Substitutions in an antibody Fv directed at ribosomal protein bS20

The target is bS20, a protein of the small ribosomal subunit, from Myxococcia. Its sequence is: MAHHKQAEKRNRQSQRRALRNKSVRTGVRTAIKKLRQALARAKPEEVQGLLRQAIRMLDRAHSKGVLTRRAASRRISQVARAAAAATRAKS

The binder is an antibody Fv of 236 residues, with the starting sequence: VH: EVQLVESGGGLVKPGGSLRLSCAASGFTAGDSPMNWVRQAPGKGLEWVGRIWSKGLGGPTDYAAPVKGRFTISRDDSKNTLYLQMNSLKSEDTAVYYCTTVFLNLKSKSVVQYWGQGTLVTVSS VL: QSVLTQPPSVSGAPGQRVTISCTGSSSNIGGGNDVYWYQQLPGTAPKLIIYGNNKRQSGVPDRFSASKSGPSASLAITGLQAEDEADYYCQSYESGDNAIPVFGTGTKVTVL

Predicted structure:
């Protein structure tokens, strides 16, 4: 009886954690997809807001343990560089 | 300055293959989405495909008429985009352009660059 | 891929106004997707002249203007000049997640 109750509790906690991690990964993929679409569709008005959202989601992925600090920092640098390529104006 | 130069076009028989190149200078091609657009002689513009920047995962997308026959790739060490064209058909005859888009996020403006194009003729 | 419909040609005398229609559908322009316009001078690559429905590219004269309404867009050239003789293309995107470009059929502008 007691061992069954503890296994059910651990199962519920594991399911909640798995759902949160999936939601965080989906949020990252969605944010990056929206940024790609704005860049491809040449919508400069949308890029800064979408870049901020992608950075927020990557930071959250690190905070939730879905990404390592190094992986999150690398991807943040990459998406920021992709967005910054549009501001290259000087010779 | 930003410059795109296509090369590799020529005459090829139906069923043949060609590889086009797009040499980029003045920017890092791996940081920008890059597109191929074609124009049949005397006809309009048709989008062929796109490769996304590395920072955004680098996937490729293709127009339906070329899907499965054409492959876009990139060599970052040479700052060069490629279009591998297999199973060529007469309707693939066109000038092929590579293009990219830059956005100025402060002024909220757009700048596009196009190469000069390279002619592919598919004829028996 | 879908296509945006344009008249094959329009013409006008120097100083006149010409307009070029660009008709799409609910799957592209009518779905809220922006419209872009290109000028192609003979023997050259296309050049973007209008982006974001109605914004002129740097260096494009203010006699070029554009608008969008429902599934359609229009480019207007006032004060028509000889150097405006070119092919003009509209471009939008298919609605959805893939950012698939769709071009117009093209319009030849002739200056009489």

The site is mostly helical and lies within two stretches of the target, Ile32 to Gln48 and Gln78 to Ala89, where lysines and arginines sit among alanines and other nonpolar residues. Binder residues carry the prefix H: for the heavy chain or L: for the light chain, and target residues have no prefix. Numbering is sequential along each chain. All structures and outcomes described here are computed, and none rests on a measured affinity. Each variant is compared with the parent sequence, the best design up to that point.

Variant 1. L:Lys55, which forms a salt bridge from CDR-L2 to Glu45, is changed to Leu. The substitution is predicted to be tolerated, with no advantage, and the parent sequence stays. The leucine has no steady contact with the target. The salt bridge therefore appears dispensable, although new heavy-chain contacts with Ile32 and Arg88 may offset its loss.

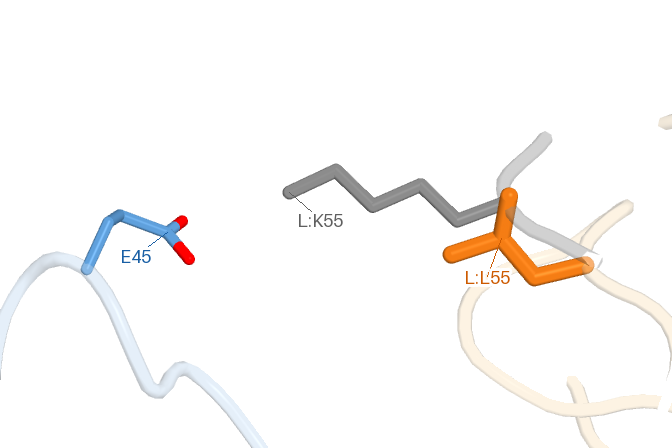
L:Lys55 to Leu is shown beside Glu45, with the old side chain in gray, the new one in orange and the target residue in blue. The close-ups each come from a single predicted structure, whose polar contacts are dashed; the description keeps to bonds found in a majority of the models.

Variant 2. H:Pro33 to Leu in CDR-H1 is combined with L:Tyr93 to Phe in CDR-L3. The proline makes no lasting target contact, while the tyrosine rests against Arg41 and hydrogen-bonds to the Ala40 backbone. The variant outperforms the parent sequence in silico, and both substitutions are carried forward. H:Leu33 and L:Phe93 both pack against Ala40, and the ring keeps its contact with Arg41. Surrounding the alanine methyl group with nonpolar side chains may be worth more than the lost hydrogen bond, but this comparison cannot divide the credit.

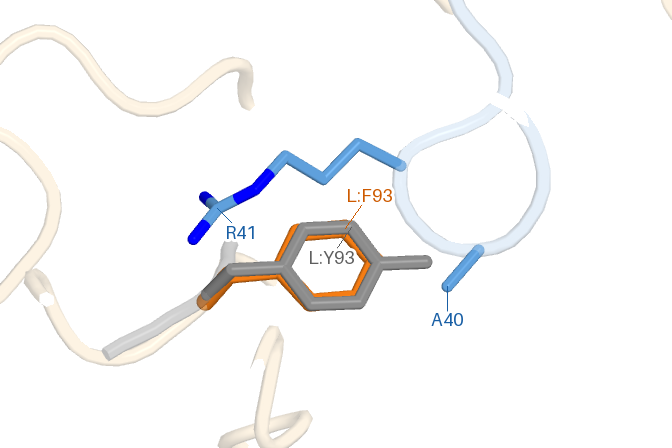
L:Tyr93 to Phe is shown with Ala40 and Arg41.

Variant 3. H:Gly55 to Leu in CDR-H2 accompanies H:Leu105 to Lys in CDR-H3. The glycine only grazes Gln78 and Val79, whereas H:Leu105 covers Pro44, Val47, Gln48 and Thr87. Predicted binding is about the same, and neither change is kept. H:Leu55 reaches Arg81 and Ala82, but H:Lys105 retains only Gln48, and two CDR-H2 interactions with Arg36 disappear. The gains and losses may cancel.

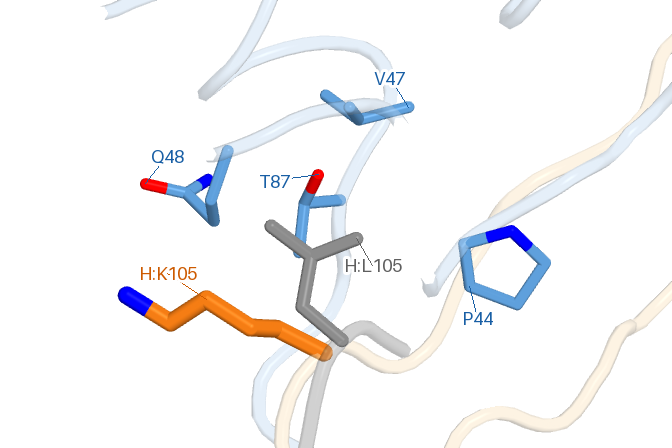
H:Leu105 to Lys is shown with Pro44, Val47, Gln48 and Thr87.

Variant 4. L:Gly96 in CDR-L3, whose backbone hydrogen-bonds to Arg41, is changed to Ala. This is predicted to weaken binding, so the glycine remains. The bond to Arg41 is gone, and neighboring L:Asp97 loses its salt bridge to Lys33 and its backbone hydrogen bond to Gln37. The loop probably needs a shape or a close approach that an added methyl group hinders.

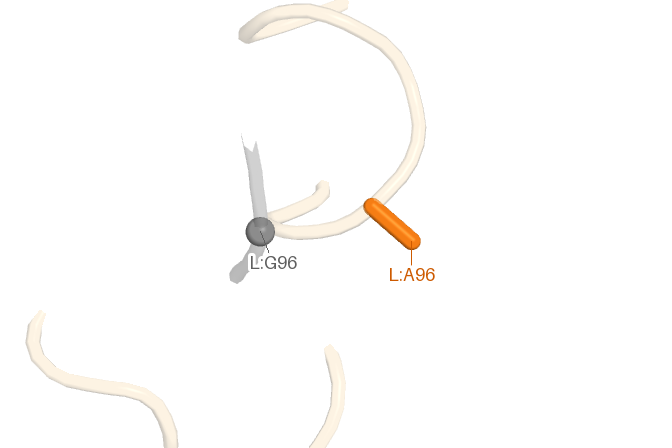
L:Gly96 to Ala is shown, with no target residue near enough to draw.

Variant 5. L:Ala99 in CDR-L3, which lies against Gln37 and Arg41, is changed to Lys. The variant is inferior by the score and is set aside. Lysine touches the same two residues but brings a positive charge close to Arg41, which loses its hydrogen bonds to L:Asn33 and L:Gly96. Repulsion plausibly unsettles the arginine within its light-chain contacts.

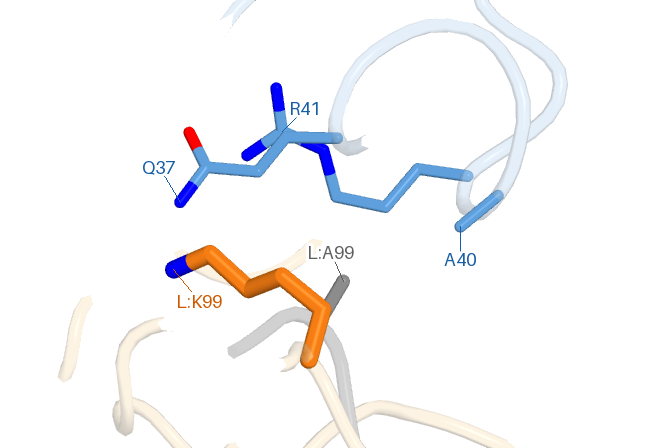
L:Ala99 to Lys is shown with Gln37, Ala40 and Arg41.

Variant 6. H:Pro59 to Ile in CDR-H2 is paired with L:Asn33 to Ser in CDR-L1. The proline rests on Arg36, and the asparagine hydrogen-bonds to Arg41. In silico the variant is level with the parent sequence, which is retained. Isoleucine takes over the packing and serine the hydrogen bond, so each replacement seems able to do its predecessor's job.

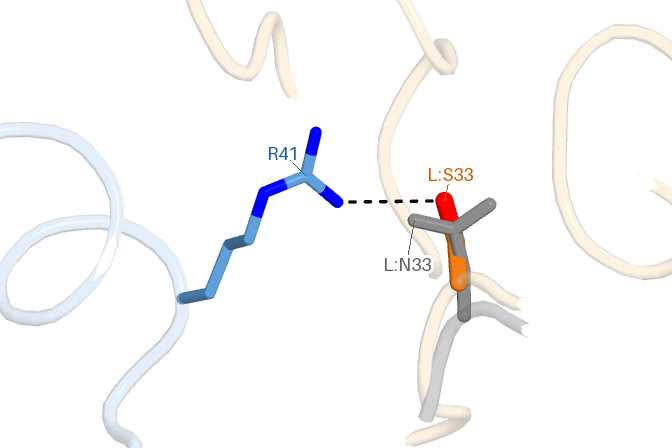
L:Asn33 to Ser is shown with Arg41.

Variant 7. H:Asp31 in CDR-H1, which contacts Arg81 and Ala85 and forms a salt bridge with the arginine, is changed to Glu. The substitution is predicted to be tolerated without benefit and is not adopted. Glutamate keeps both the packing and the salt bridge with Arg81 but leaves Ala85. The charge pair apparently accommodates either side-chain length.

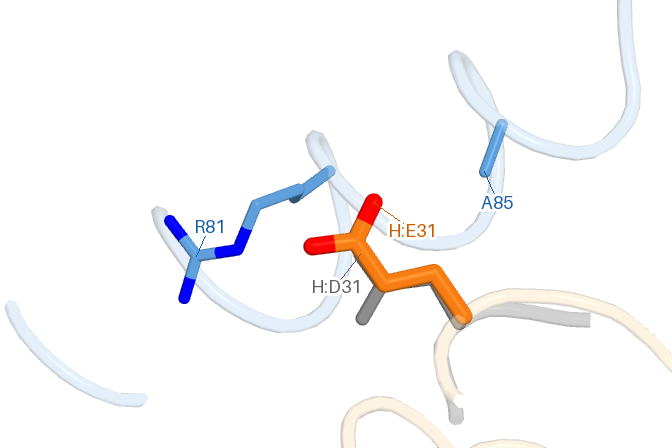
H:Asp31 to Glu is shown with Arg81 and Ala85.

Variant 8. H:Trp52 to Ile in CDR-H2 is combined with L:Phe93 to Asp. Both original rings touch Ala40, with the tryptophan also on Arg36 and the phenylalanine on Arg41. The variant is predicted to bind more weakly, and the parent sequence stands. Each new residue still meets its arginine, but neither packs against Ala40, and a backbone hydrogen bond to Arg41 shifts from L:Gly96 to L:Glu94. Poorer coverage of Ala40 is a likely cost, though neither substitution can be blamed alone.

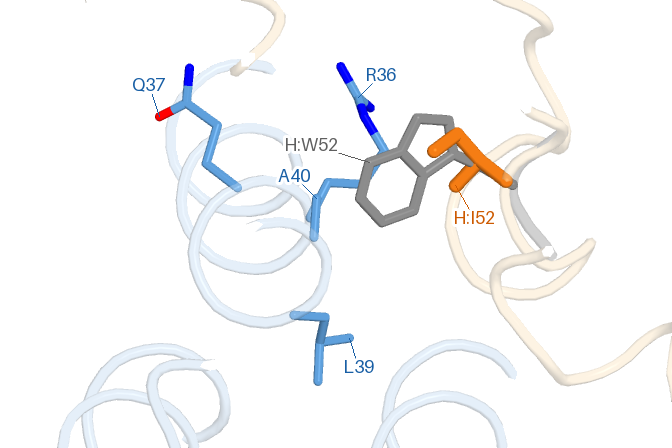
H:Trp52 to Ile is shown with Arg36, Gln37, Leu39 and Ala40.

Variant 9. H:Ser109 in CDR-H3, in marginal contact with Pro44, is changed to Arg. The substitution is predicted to be advantageous and enters the parent sequence. The arginine itself has no stable target partner. Elsewhere in the loop, H:Leu103 and H:Asn104 gain hydrogen bonds to the Ala89 backbone, and H:Lys108 settles against Pro44. The benefit may thus be indirect, arising from how the loop sits.

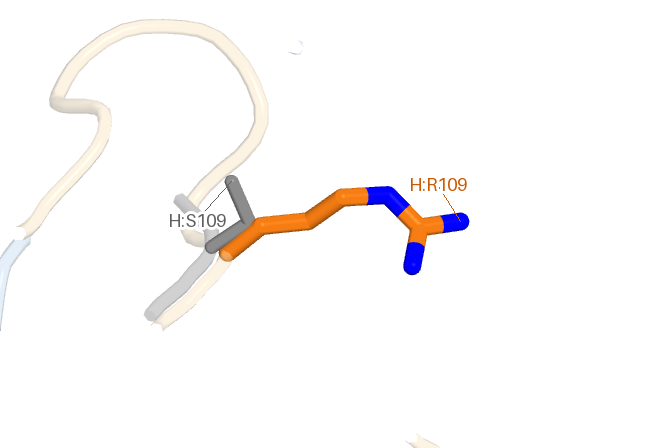
H:Ser109 to Arg is shown, with no target residue within drawing range.

Variant 10. L:Phe93, packed against Ala40 and Arg41, is changed back to Tyr. The variant underperforms in silico, and phenylalanine is kept. Tyrosine preserves both contacts and restores the hydrogen bond to the Ala40 backbone, so the contacts alone do not explain the result. Removing the hydroxyl from water may cost more than that bond repays. This variant isolates a computed preference for phenylalanine over tyrosine here.

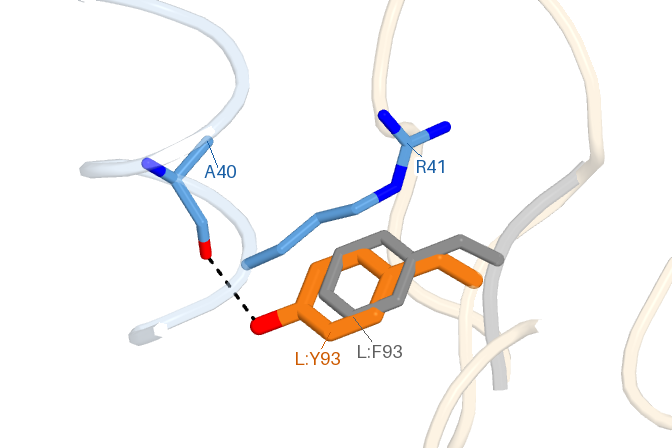
L:Phe93 to Tyr is shown with Ala40 and Arg41.

Variant 11. H:Leu105 to Ala comes with L:Asp97 to Asn. The leucine spans Pro44, Val47, Gln48 and Thr87, while the aspartate forms a salt bridge with Lys33 and a backbone hydrogen bond to Gln37. Together the changes are predicted to be damaging, and both are dropped. Alanine only brushes Gln48 and Thr87, and CDR-H3 loses contacts with Ala89. Asparagine still touches Lys33 and bonds to Gln37 but lacks the charge for a salt bridge. Lost packing, lost charge or both could be responsible.

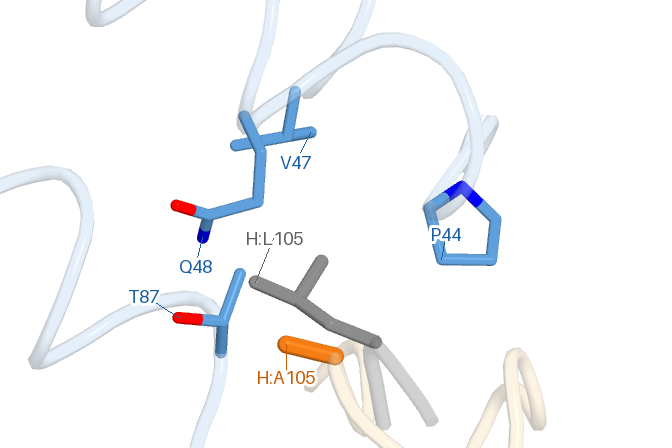
H:Leu105 to Ala is shown with Pro44, Val47, Gln48 and Thr87.

Variant 12. H:Val101 in CDR-H3, which lightly touches Ala42 and Ala86, is changed to Ile. Computed binding is essentially unchanged, so valine stays. Isoleucine also approaches Leu39, but all its contacts remain faint, which suggests that the extra carbon adds little useful packing.

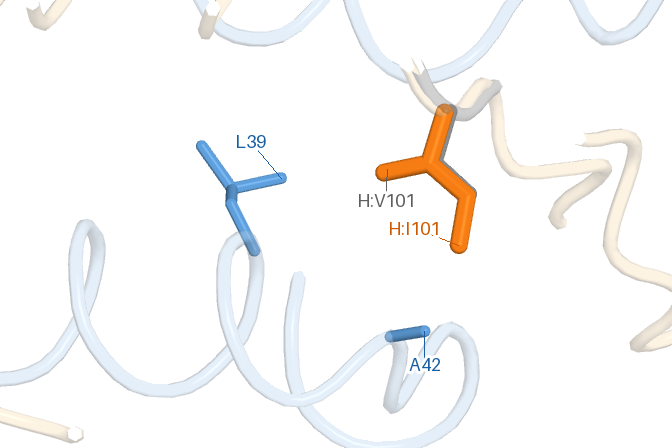
H:Val101 to Ile is shown with Leu39 and Ala42.

Variant 13. H:Ser32 to Asn in CDR-H1 is paired with H:Trp52 to Tyr. The serine has no consistent target contact, and the tryptophan lies on Arg36 and Ala40. The variant is superior by the score and becomes the parent sequence. Tyrosine holds both contacts, unlike isoleucine in variant 8, which suggests that an aromatic ring suits this position. H:Asn32 just reaches Ala85 and Ala86, and H:Val110 gains Pro44, but the hydrogen bonds to Ala89 are lost and L:Asp34 comes near the like-charged Glu45. These mixed changes offer no clear explanation and single out neither substitution.

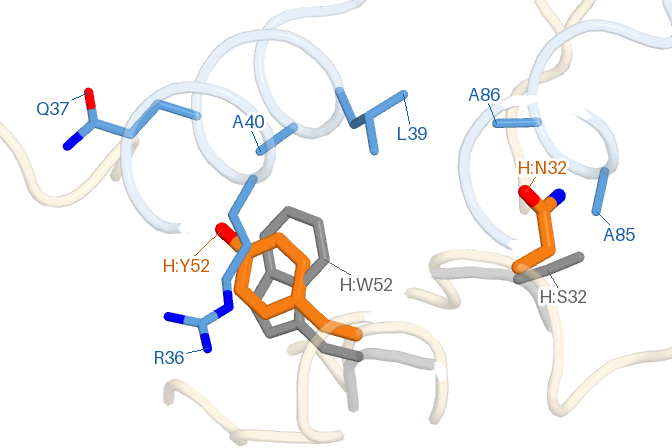
H:Trp52 to Tyr and H:Ser32 to Asn are shown with Arg36, Gln37, Leu39, Ala40, Ala85 and Ala86.

Variant 14. H:Ser53 in CDR-H2, which skims Ala82, is changed to Ala. This is predicted to strengthen binding and is carried forward. The contact with Ala82 remains slight, but H:Leu56 gains Ile32, L:Phe93 packs against Ala40 again, and L:Asp34 trades its proximity to Glu45 for a salt bridge with Lys43. Removing the hydroxyl may allow a small adjustment in how both chains sit on the target.

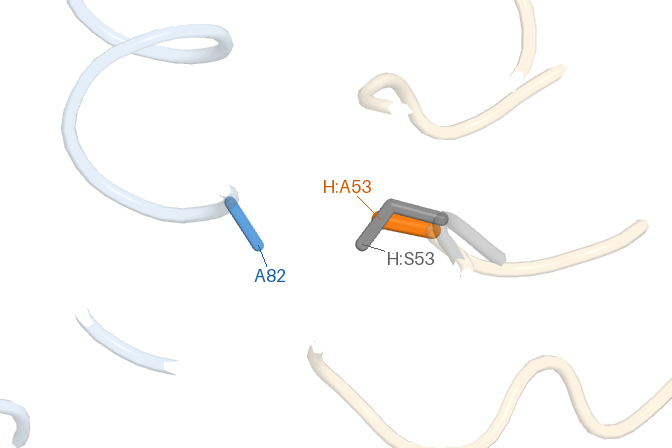
H:Ser53 to Ala is shown with Ala82.

Variant 15. L:Ala99, which contacts Arg41 in the parent sequence, is changed to Arg. The variant is predicted to bind more weakly, and alanine is retained. The new side chain touches Arg41 and places a like charge beside it. The hydrogen bond from L:Asn33 to Arg41 is lost, as is the packing of L:Phe93 on Ala40. The similar result with lysine points to charge repulsion, although both replacements also add bulk.

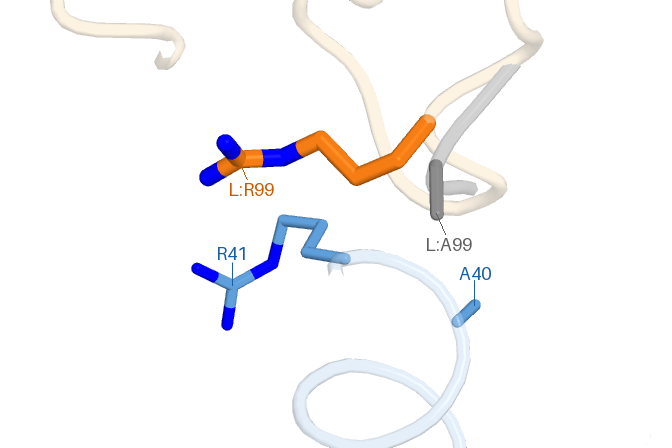
L:Ala99 to Arg is shown with Ala40 and Arg41.

The best design is variant 14, which far outperforms the starting design in silico. It carries H:Ser32 to Asn, H:Pro33 to Leu, H:Trp52 to Tyr, H:Ser53 to Ala, H:Ser109 to Arg and L:Tyr93 to Phe, and its interface is predicted with confidence. Its sequence is: VH: EVQLVESGGGLVKPGGSLRLSCAASGFTAGDNLMNWVRQAPGKGLEWVGRIYAKGLGGPTDYAAPVKGRFTISRDDSKNTLYLQMNSLKSEDTAVYYCTTVFLNLKSKRVVQYWGQGTLVTVSS VL: QSVLTQPPSVSGAPGQRVTISCTGSSSNIGGGNDVYWYQQLPGTAPKLIIYGNNKRQSGVPDRFSASKSGPSASLAITGLQAEDEADYYCQSFESGDNAIPVFGTGTKVTVL

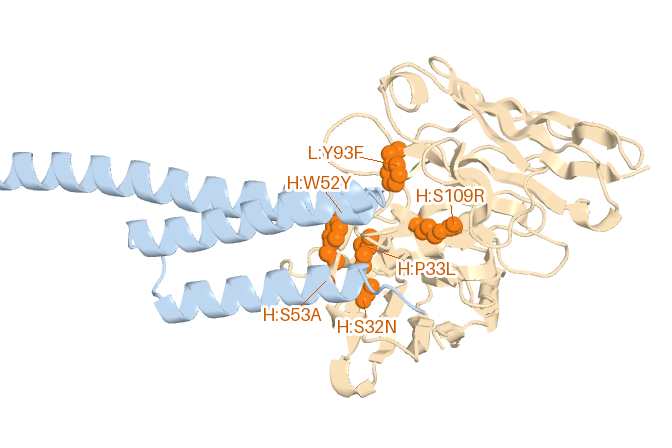
The final complex is shown with the target in pale blue, the binder in pale orange and the side chains that differ from the start as orange spheres.

The predictions favor a binder that surrounds Ala40 with nonpolar and aromatic surface and holds Arg41 with hydrogen bonds. H:Leu33, H:Tyr52 and L:Phe93 cover the alanine, with phenylalanine preferred to tyrosine at the last of these. L:Asn33, L:Tyr36 and the L:Gly96 backbone bond to the arginine, with the small, neutral L:Ala99 alongside. Acidic side chains at H:Asp31, L:Asp34 and L:Asp97 pair with Arg81, Lys43 and Lys33, respectively. Leucines supply much of the remaining modelled packing: H:Leu56 spans Ile32, Leu35, Arg36, Val79 and Ala82, while H:Leu103 and H:Leu105 cover the region around Pro44. H:Ala53 and H:Arg109 are also favored, probably for their effect on other contacts.

The predictions disfavor long, positively charged side chains next to Arg41 and even a methyl group on L:Gly96. They also disfavor two paired changes: removing both aromatic rings from around Ala40, and shortening H:Leu105 while neutralizing L:Asp97.